# Nanobody replacements against a nuclear transport factor 2 family protein

The target, a nuclear transport factor 2 family protein from Alphaproteobacteria: MDYEEKHKLARAFLSVLANPDEATAGAVTSPDMVWSFPGSSRISGEAHGLEQIMKRARTIAEFGVKVEIQHATFDLAGRVSMILHNTAFRNGRNLDERVSAVFTLRGDKIVRLDTYLSDVAMAETFFS

The starting nanobody (VHH): QVQLQESGGGSVQAGGSLTLSCAASGYTSTLPYMGWFRQAPGKENEGVAAIELALGTTTYADSVKGRFTISRDNAKDTVYLRMNSLKPEDTAIYYCASTTTVNFDWDSFAYWGQGTQVTVSS

The predicted pose of the binder on its target:
């Protein structure tokens, strides 16, 4: 899978965060996909498979998170890392963070998403 | 940085067709949306059509639905606006634009071309 194909899969998944759609998510994720998110908030931990991934995605969208893609970086194997700037305002709280979203791909599907945050404590408060 | 260059503008009679092109250059691999806006004399800038570059999902202003089609050629980092059944009211400067956010909002377009004139005579 070349850089453009890796990038397209990652962008497609990020679009699900903006407008959750189970058909779109199912088309780009493997049945055994794991989404690891740090901390102890409502959206933290490992989400396994489409049902749990969609629950998390819907929560992120309901919290009004705007996702800006700043960079994409690649390995020579099955990974793409998306560098994001995420912002939101909800219930008097601000989210303003940088995110490293590391997608592991197999074929034309996402098998793993590992999420790293610039400020885990702030995100825990925002998503409490 | 991203640079956007429009082409394909011109004059056409009402009922005619025209296709605009927008070539993106620079750091384009992260752009979630590209789209077209227009500004007629004495009017506010308005969104016309947009396309999500990974999924191909399209959005149109109500005034152009059924007449205009946005499409993409990601291999060339190029987006097209095919305008059919043109009306004098479609006369405007047409701007190509792109977002950096994956959340669609007409107000979130950040990079802009210099514009190309479309004139539709009756």
């Amino acid at each position: 899978m070349d850089y453009e194909e890796k990038h397209k899969l990652a962008r497609a998944f990020l679009s699900v965060l903006a407008n959750p759609d189970e058909a779109t998510a199912g088309a780009v994720t493997s049945p055994d996909m794991v989404w690891s998110f740090p901390g102890s908030s409502r959206i933290s931990g490992e989400a396994h498979g489409l049902e749990q991934i969609m629950k998390r995605a819907r929560t992120i969208a309901e919290f009004g998170v705007k996702v800006e893609i700043q960079h994409a970086t690649f390995d020579l194997a099955g990974r793409v890392s998306m560098i994001l700037h995420n912002t939101a305002f909800r219930n008097g709280r601000n989210l303003d963070e940088r995110v490293s979203a590391v997608f592991t791909l197999r074929g034309d599907k996402i098998v793993r998403l590992d999420t790293y945050l610039s400020d885990v404590a702030m995100a825990e408060t925002f998503f409490s | 940085q991203v640079q956007l260059q429009e082409s394909g503008g011109g004059s056409v009679q009402a009922g005619g067709s025209l296709t605009l092109s927008c070539a993106a250059s620079g750091y384009t691999s992260t752009l979630p949306y590209m789209g077209w806006f227009r500004q007629a004399p004495g009017k506010e800038n308005e969104g016309v059509a947009a396309i999500e570059l990974a999924l191909g999902t399209t959005t149109y202003a109500d005034s152009v639905k059924g007449r205009f089609t946005i499409s993409r050629d990601n291999a060339k980092d190029t987006v097209y606006l095919r305008m059919n059944s043109l009306k004098p009211e479609d006369t405007a400067i047409y701007y190509c634009a792109s977002t950096t956010t994956v959340n669609f909002d007409w107000d979130s377009f950040a990079y802009w071309g210099q514009g190309t004139q479309v004139t539709v005579s009756s």

The site spans a helical patch of the target, including His7, Arg11, Ala12, Ser15, Ala18 and Thr24, and a largely extended stretch from Val65 to Ala72. The binder's CDR3 pairs with that strand, CDR2 rests on the helices, and CDR1 bridges the two. Numbering is sequential along each chain, with no antibody scheme applied.

All structures and effects here come from computation, and none from experiment. Each round makes a replacement in the baseline, the best design up to that point.

## Round 1: L55N

L55N underperforms the baseline in silico by a wide margin. The binder's Leu55, in CDR2, lies against target Ala12 and Thr24, while the Asn variant yields no reliable binding mode. This small, largely nonpolar patch probably suits a hydrocarbon better than an amide.

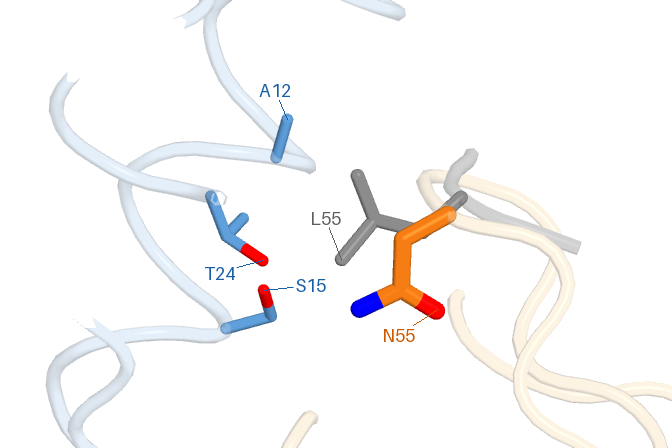
L55N beside target Ala12, Ser15 and Thr24, with the old side chain in gray, the new one in orange and target residues in blue. Each close-up shows one of several predicted models, with close polar atoms joined by dashes; only those that persist from model to model count as bonds in the text.

## Round 2: N103R

In silico, N103R underperforms severely. Asn103 in CDR3 touches target Ala18 and Lys66 and hydrogen-bonds to the backbone of Val65 and Val67. The Arg variant cannot be placed with confidence, plausibly because its long side chain cannot reproduce those close-range bonds.

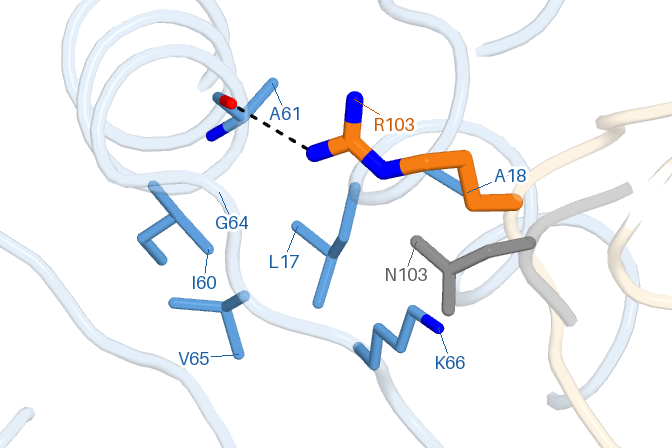
N103R with nearby target residues, including Ala18, Val65 and Lys66.

## Round 3: V102N

V102N also underperforms heavily in silico. Val102 in CDR3 nestles among target Leu14, Val67 and Ile69 and pairs its backbone with Val67. No dependable complex emerges with Asn, which suggests that this hydrophobic pocket resists burying a polar group.

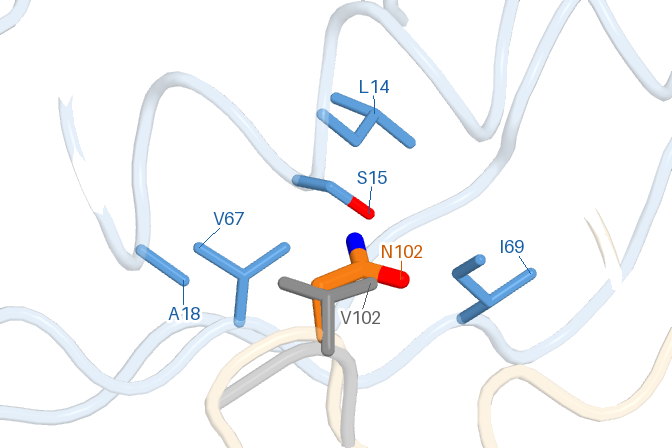
V102N laid onto the earlier design's pose, with target Leu14, Ala18, Val67 and Ile69.

## Round 4: T100S

T100S outperforms the baseline in silico and is carried forward. Like Thr, Ser at this CDR3 position hydrogen-bonds to target Glu68 and pairs with the backbone of Ile69. Both it and the binder's Thr101 stop packing against Glu68. These lost contacts do not explain the gain.

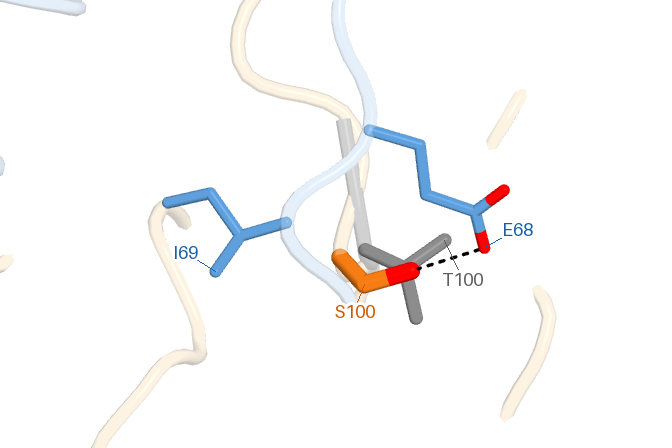
T100S next to target Glu68 and Ile69.

## Round 5: P32R

P32R underperforms by a large margin in silico. Pro32 in CDR1 only grazes target Ile69, yet the Arg variant has no trustworthy placement. A bulky cation may be hard to accommodate so near the target's own Arg11.

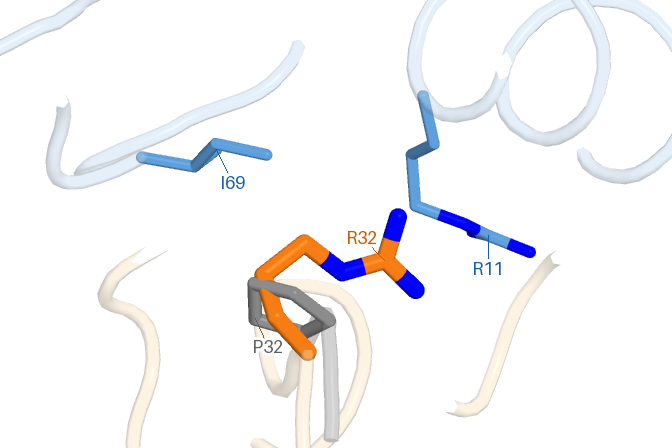
P32R near target Arg11 and Ile69.

## Round 6: S29Y

With S29Y, the design outperforms the baseline in silico and takes its place. Ser29 in CDR1 offers a backbone hydrogen bond to target Arg11, whereas Tyr lies against Tyr3, His7, Ala72 and Phe74.

The binder's Leu31 now makes a backbone bond to Arg11, its Thr30 reaches target Gln70, and its Asp77 comes near the like-charged target Glu4. The gain could reflect the fuller contact with an aromatic-rich surface, the resettled loop, or both.

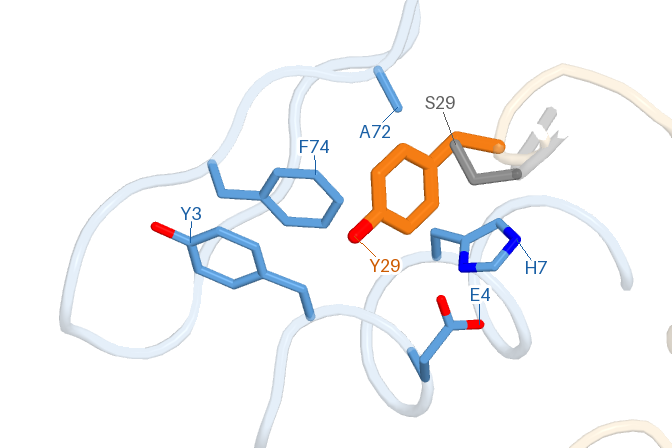
S29Y among target Tyr3, Glu4, His7, Ala72 and Phe74.

## Round 7: Y29F

Y29F performs on a par with the baseline in silico, so Tyr stays. Phe meets the same target residues, Tyr3, His7, Ala72 and Phe74, implying that the hydroxyl adds little.

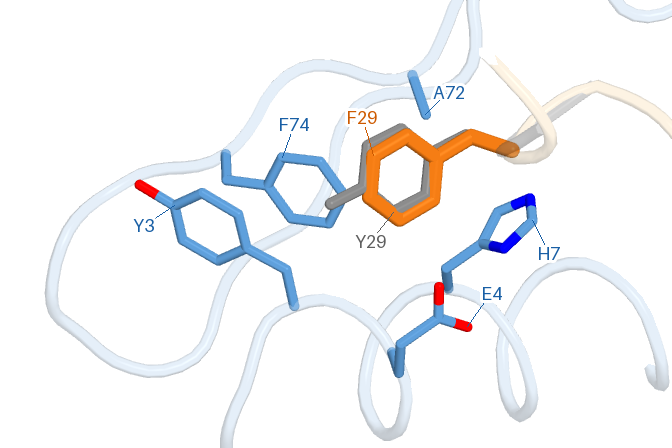
Y29F with target Tyr3, Glu4, His7, Ala72 and Phe74.

## Round 8: S100T

The reversion S100T makes no appreciable difference in silico, and Ser is retained. Thr keeps the bonds to target Glu68 and Ile69 and again packs against Glu68, while the binder's Tyr29 gains a backbone bond to target His7. Ser's earlier advantage therefore seems modest or dependent on the rest of the sequence.

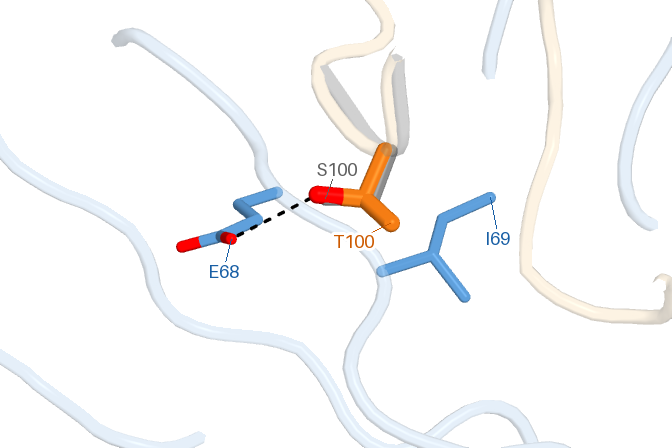
S100T beside target Glu68 and Ile69.

## Round 9: N103W

N103W drastically underperforms in silico. Trp still touches target Ala18 and Lys66 but loses Asn's hydrogen bonds to the backbone of Val65 and Val67. The binder's Thr101 also shifts from target Lys66 to Glu68. A large ring appears to be a poor substitute for an amide that satisfies the strand's edge.

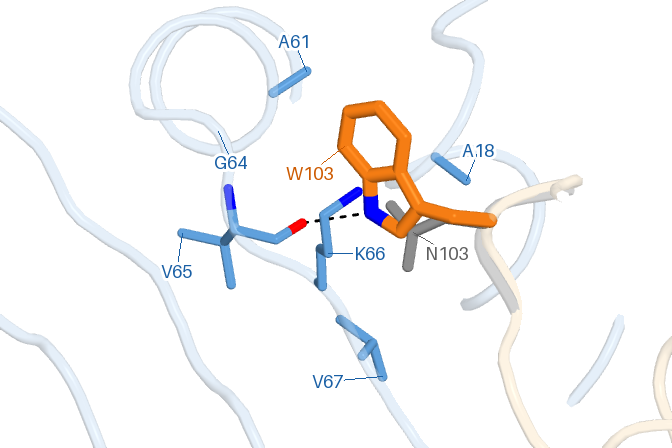
N103W with surrounding target residues, including Ala18, Val65, Lys66 and Val67.

## Round 10: P32A

In silico, P32A outperforms the baseline and is adopted. Pro only brushes target Arg11 and Ile69, while Ala forms a backbone hydrogen bond to Arg11. The binder's Glu52 gains a salt bridge to that same arginine, its Tyr29 backbone bonds to target His7, and its Val102 reaches target Ala18.

The binder's Asp77 no longer sits close to target Glu4, though binder Thr30 and Ala54 lose contact with target His71 and Ala12, respectively. Removing the proline ring without adding bulk may let CDR1 settle better around Arg11.

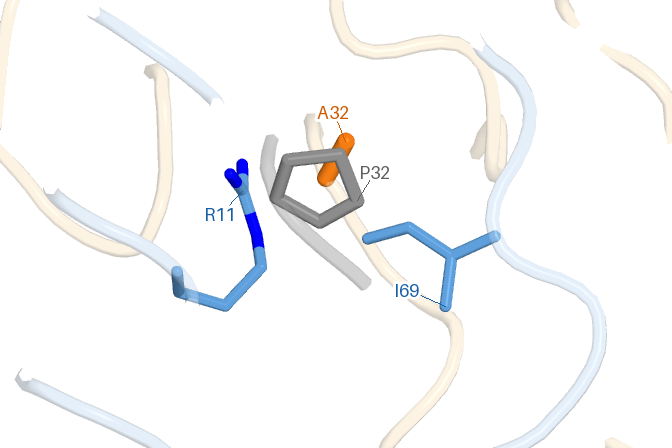
P32A alongside target Arg11 and Ile69.

## Round 11: Y29E

Y29E roughly matches the baseline in silico and is not kept. Glu preserves the backbone bond to target His7 but gives up Tyr's packing against His7, Ala72 and Phe74. With Ala32 in the binder, that packing seems dispensable, so it may not be the whole explanation for S29Y.

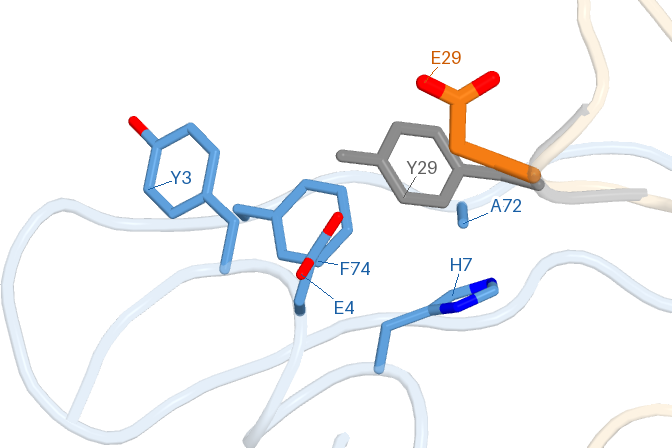
Y29E near target Tyr3, Glu4, His7, Ala72 and Phe74.

## Round 12: S100K

S100K is essentially neutral in silico, leaving Ser in place. In this baseline, Ser100 contributes only its backbone pairing with target Ile69. Lys retains that and rests against target Glu68 without forming a salt bridge. The backbone bond, shared by Thr, Ser and Lys, is probably this position's main contribution.

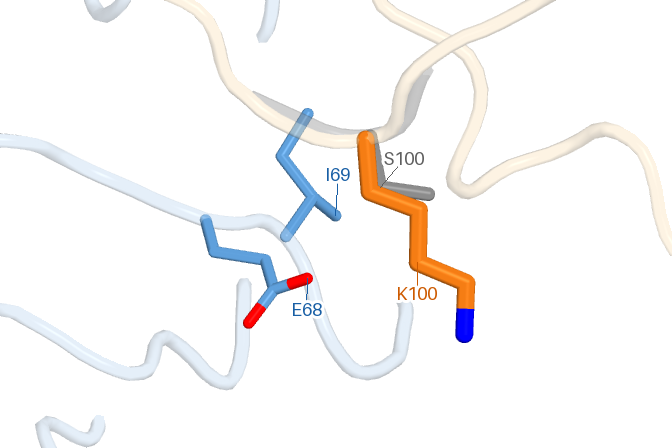
S100K by target Glu68 and Ile69.

## Round 13: N103V

N103V underperforms in silico, though less sharply than the Arg and Trp replacements. Val keeps contact with target Ala18 but loses Lys66 and the bonds to the Val65 and Val67 backbone. Since even a compact substitute falls short, Asn's hydrogen bonding likely matters in addition to its size.

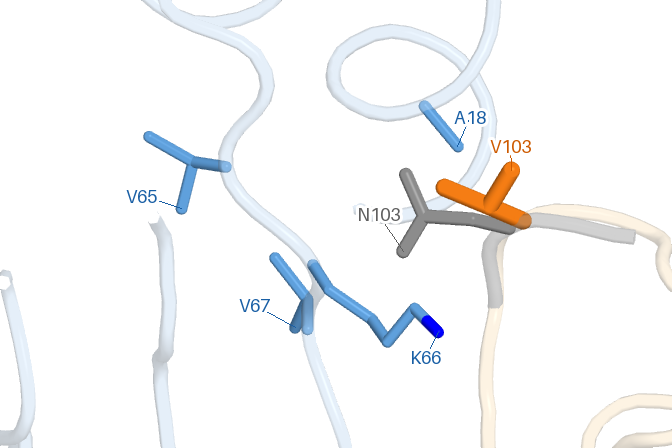
N103V with target Ala18, Val65, Lys66 and Val67.

## Round 14: L31V

The in silico result for L31V is about level with the baseline, which keeps Leu. Either residue at this CDR1 position makes only glancing contact with target Arg11, consistent with a minor role for the side chain. The binder's Ser100 regains its hydrogen bond to target Glu68, without evident benefit.

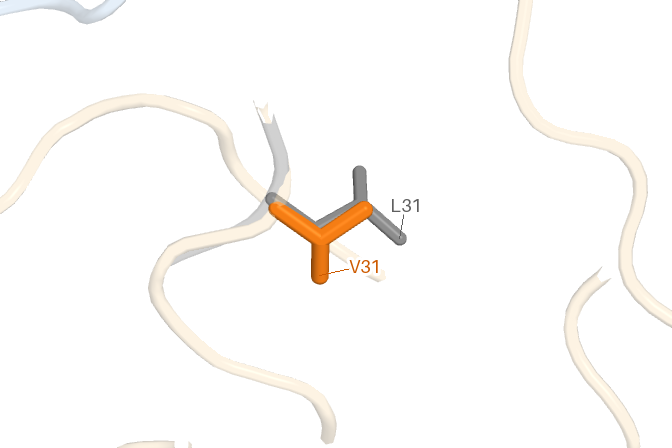
L31V, with no target residue close enough to be drawn.

## Round 15: Y29L

Y29L neither outperforms nor underperforms in silico, and Tyr remains. Leu reproduces the backbone bond to target His7 and the packing against His7, Ala72 and Phe74. An aromatic ring appears unnecessary here.

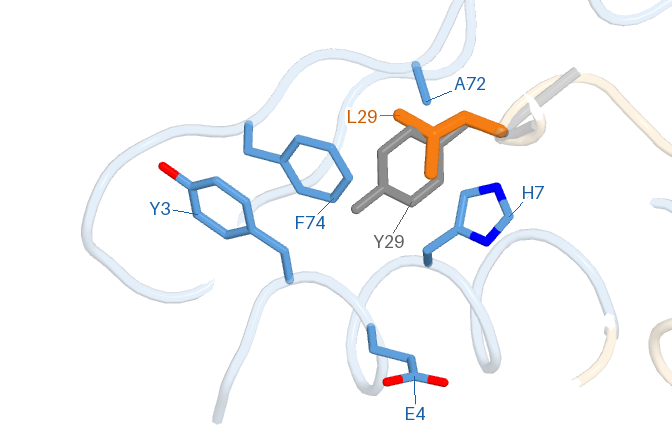
Y29L amid target Tyr3, Glu4, His7, Ala72 and Phe74.

## Round 16: T101L

T101L ties approximately with the baseline in silico and is set aside. Thr101 in CDR3 skims target Val67 and Glu68, whereas Leu leans on Lys66 and Glu68. Extra hydrocarbon against these charged, presumably exposed side chains seems to earn little.

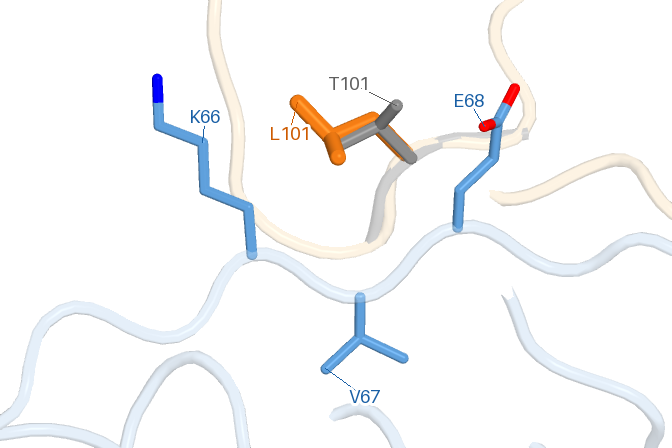
T101L next to target Lys66, Val67 and Glu68.

## The final design: S29Y + P32A + T100S

The best design overall: QVQLQESGGGSVQAGGSLTLSCAASGYTYTLAYMGWFRQAPGKENEGVAAIELALGTTTYADSVKGRFTISRDNAKDTVYLRMNSLKPEDTAIYYCASTSTVNFDWDSFAYWGQGTQVTVSS

It outperforms the starting nanobody by a wide margin in silico, and its interface is predicted with confidence.

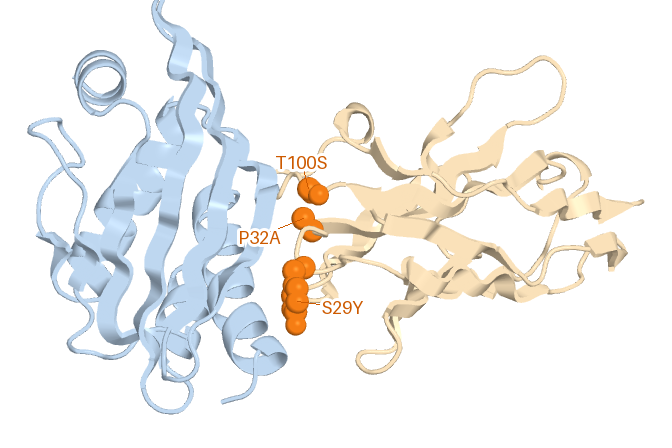
The whole final complex, with the target in pale blue, the binder in pale orange and the S29Y, P32A and T100S side chains as orange spheres.

## What this target wants from a binder

The predictions favor a CDR3 that pairs with the target's strand, through the backbones of binder positions 100 and 102. Val102 supplies a compact hydrophobic side chain against target Ala18, Val67 and Ile69, and Asn103 supplies a short amide for the backbone of target Val65 and Val67. Positions 100 and 101 are more permissive.

On the helices, the models favor a nonpolar Leu55 against target Ala12 and Thr24, and a small Ala32 whose backbone engages target Arg11. The binder's Glu52 pairs with that arginine and its Tyr27 lies against target His71, although neither is varied here. At binder position 29, Tyr is favored over Ser, but Phe, Leu and even Glu do about as well as Tyr where tried.

The predictions argue against Asn at the binder's hydrophobic positions 55 and 102, against Arg at 32, and against exchanging Asn103 for Arg, Trp or Val.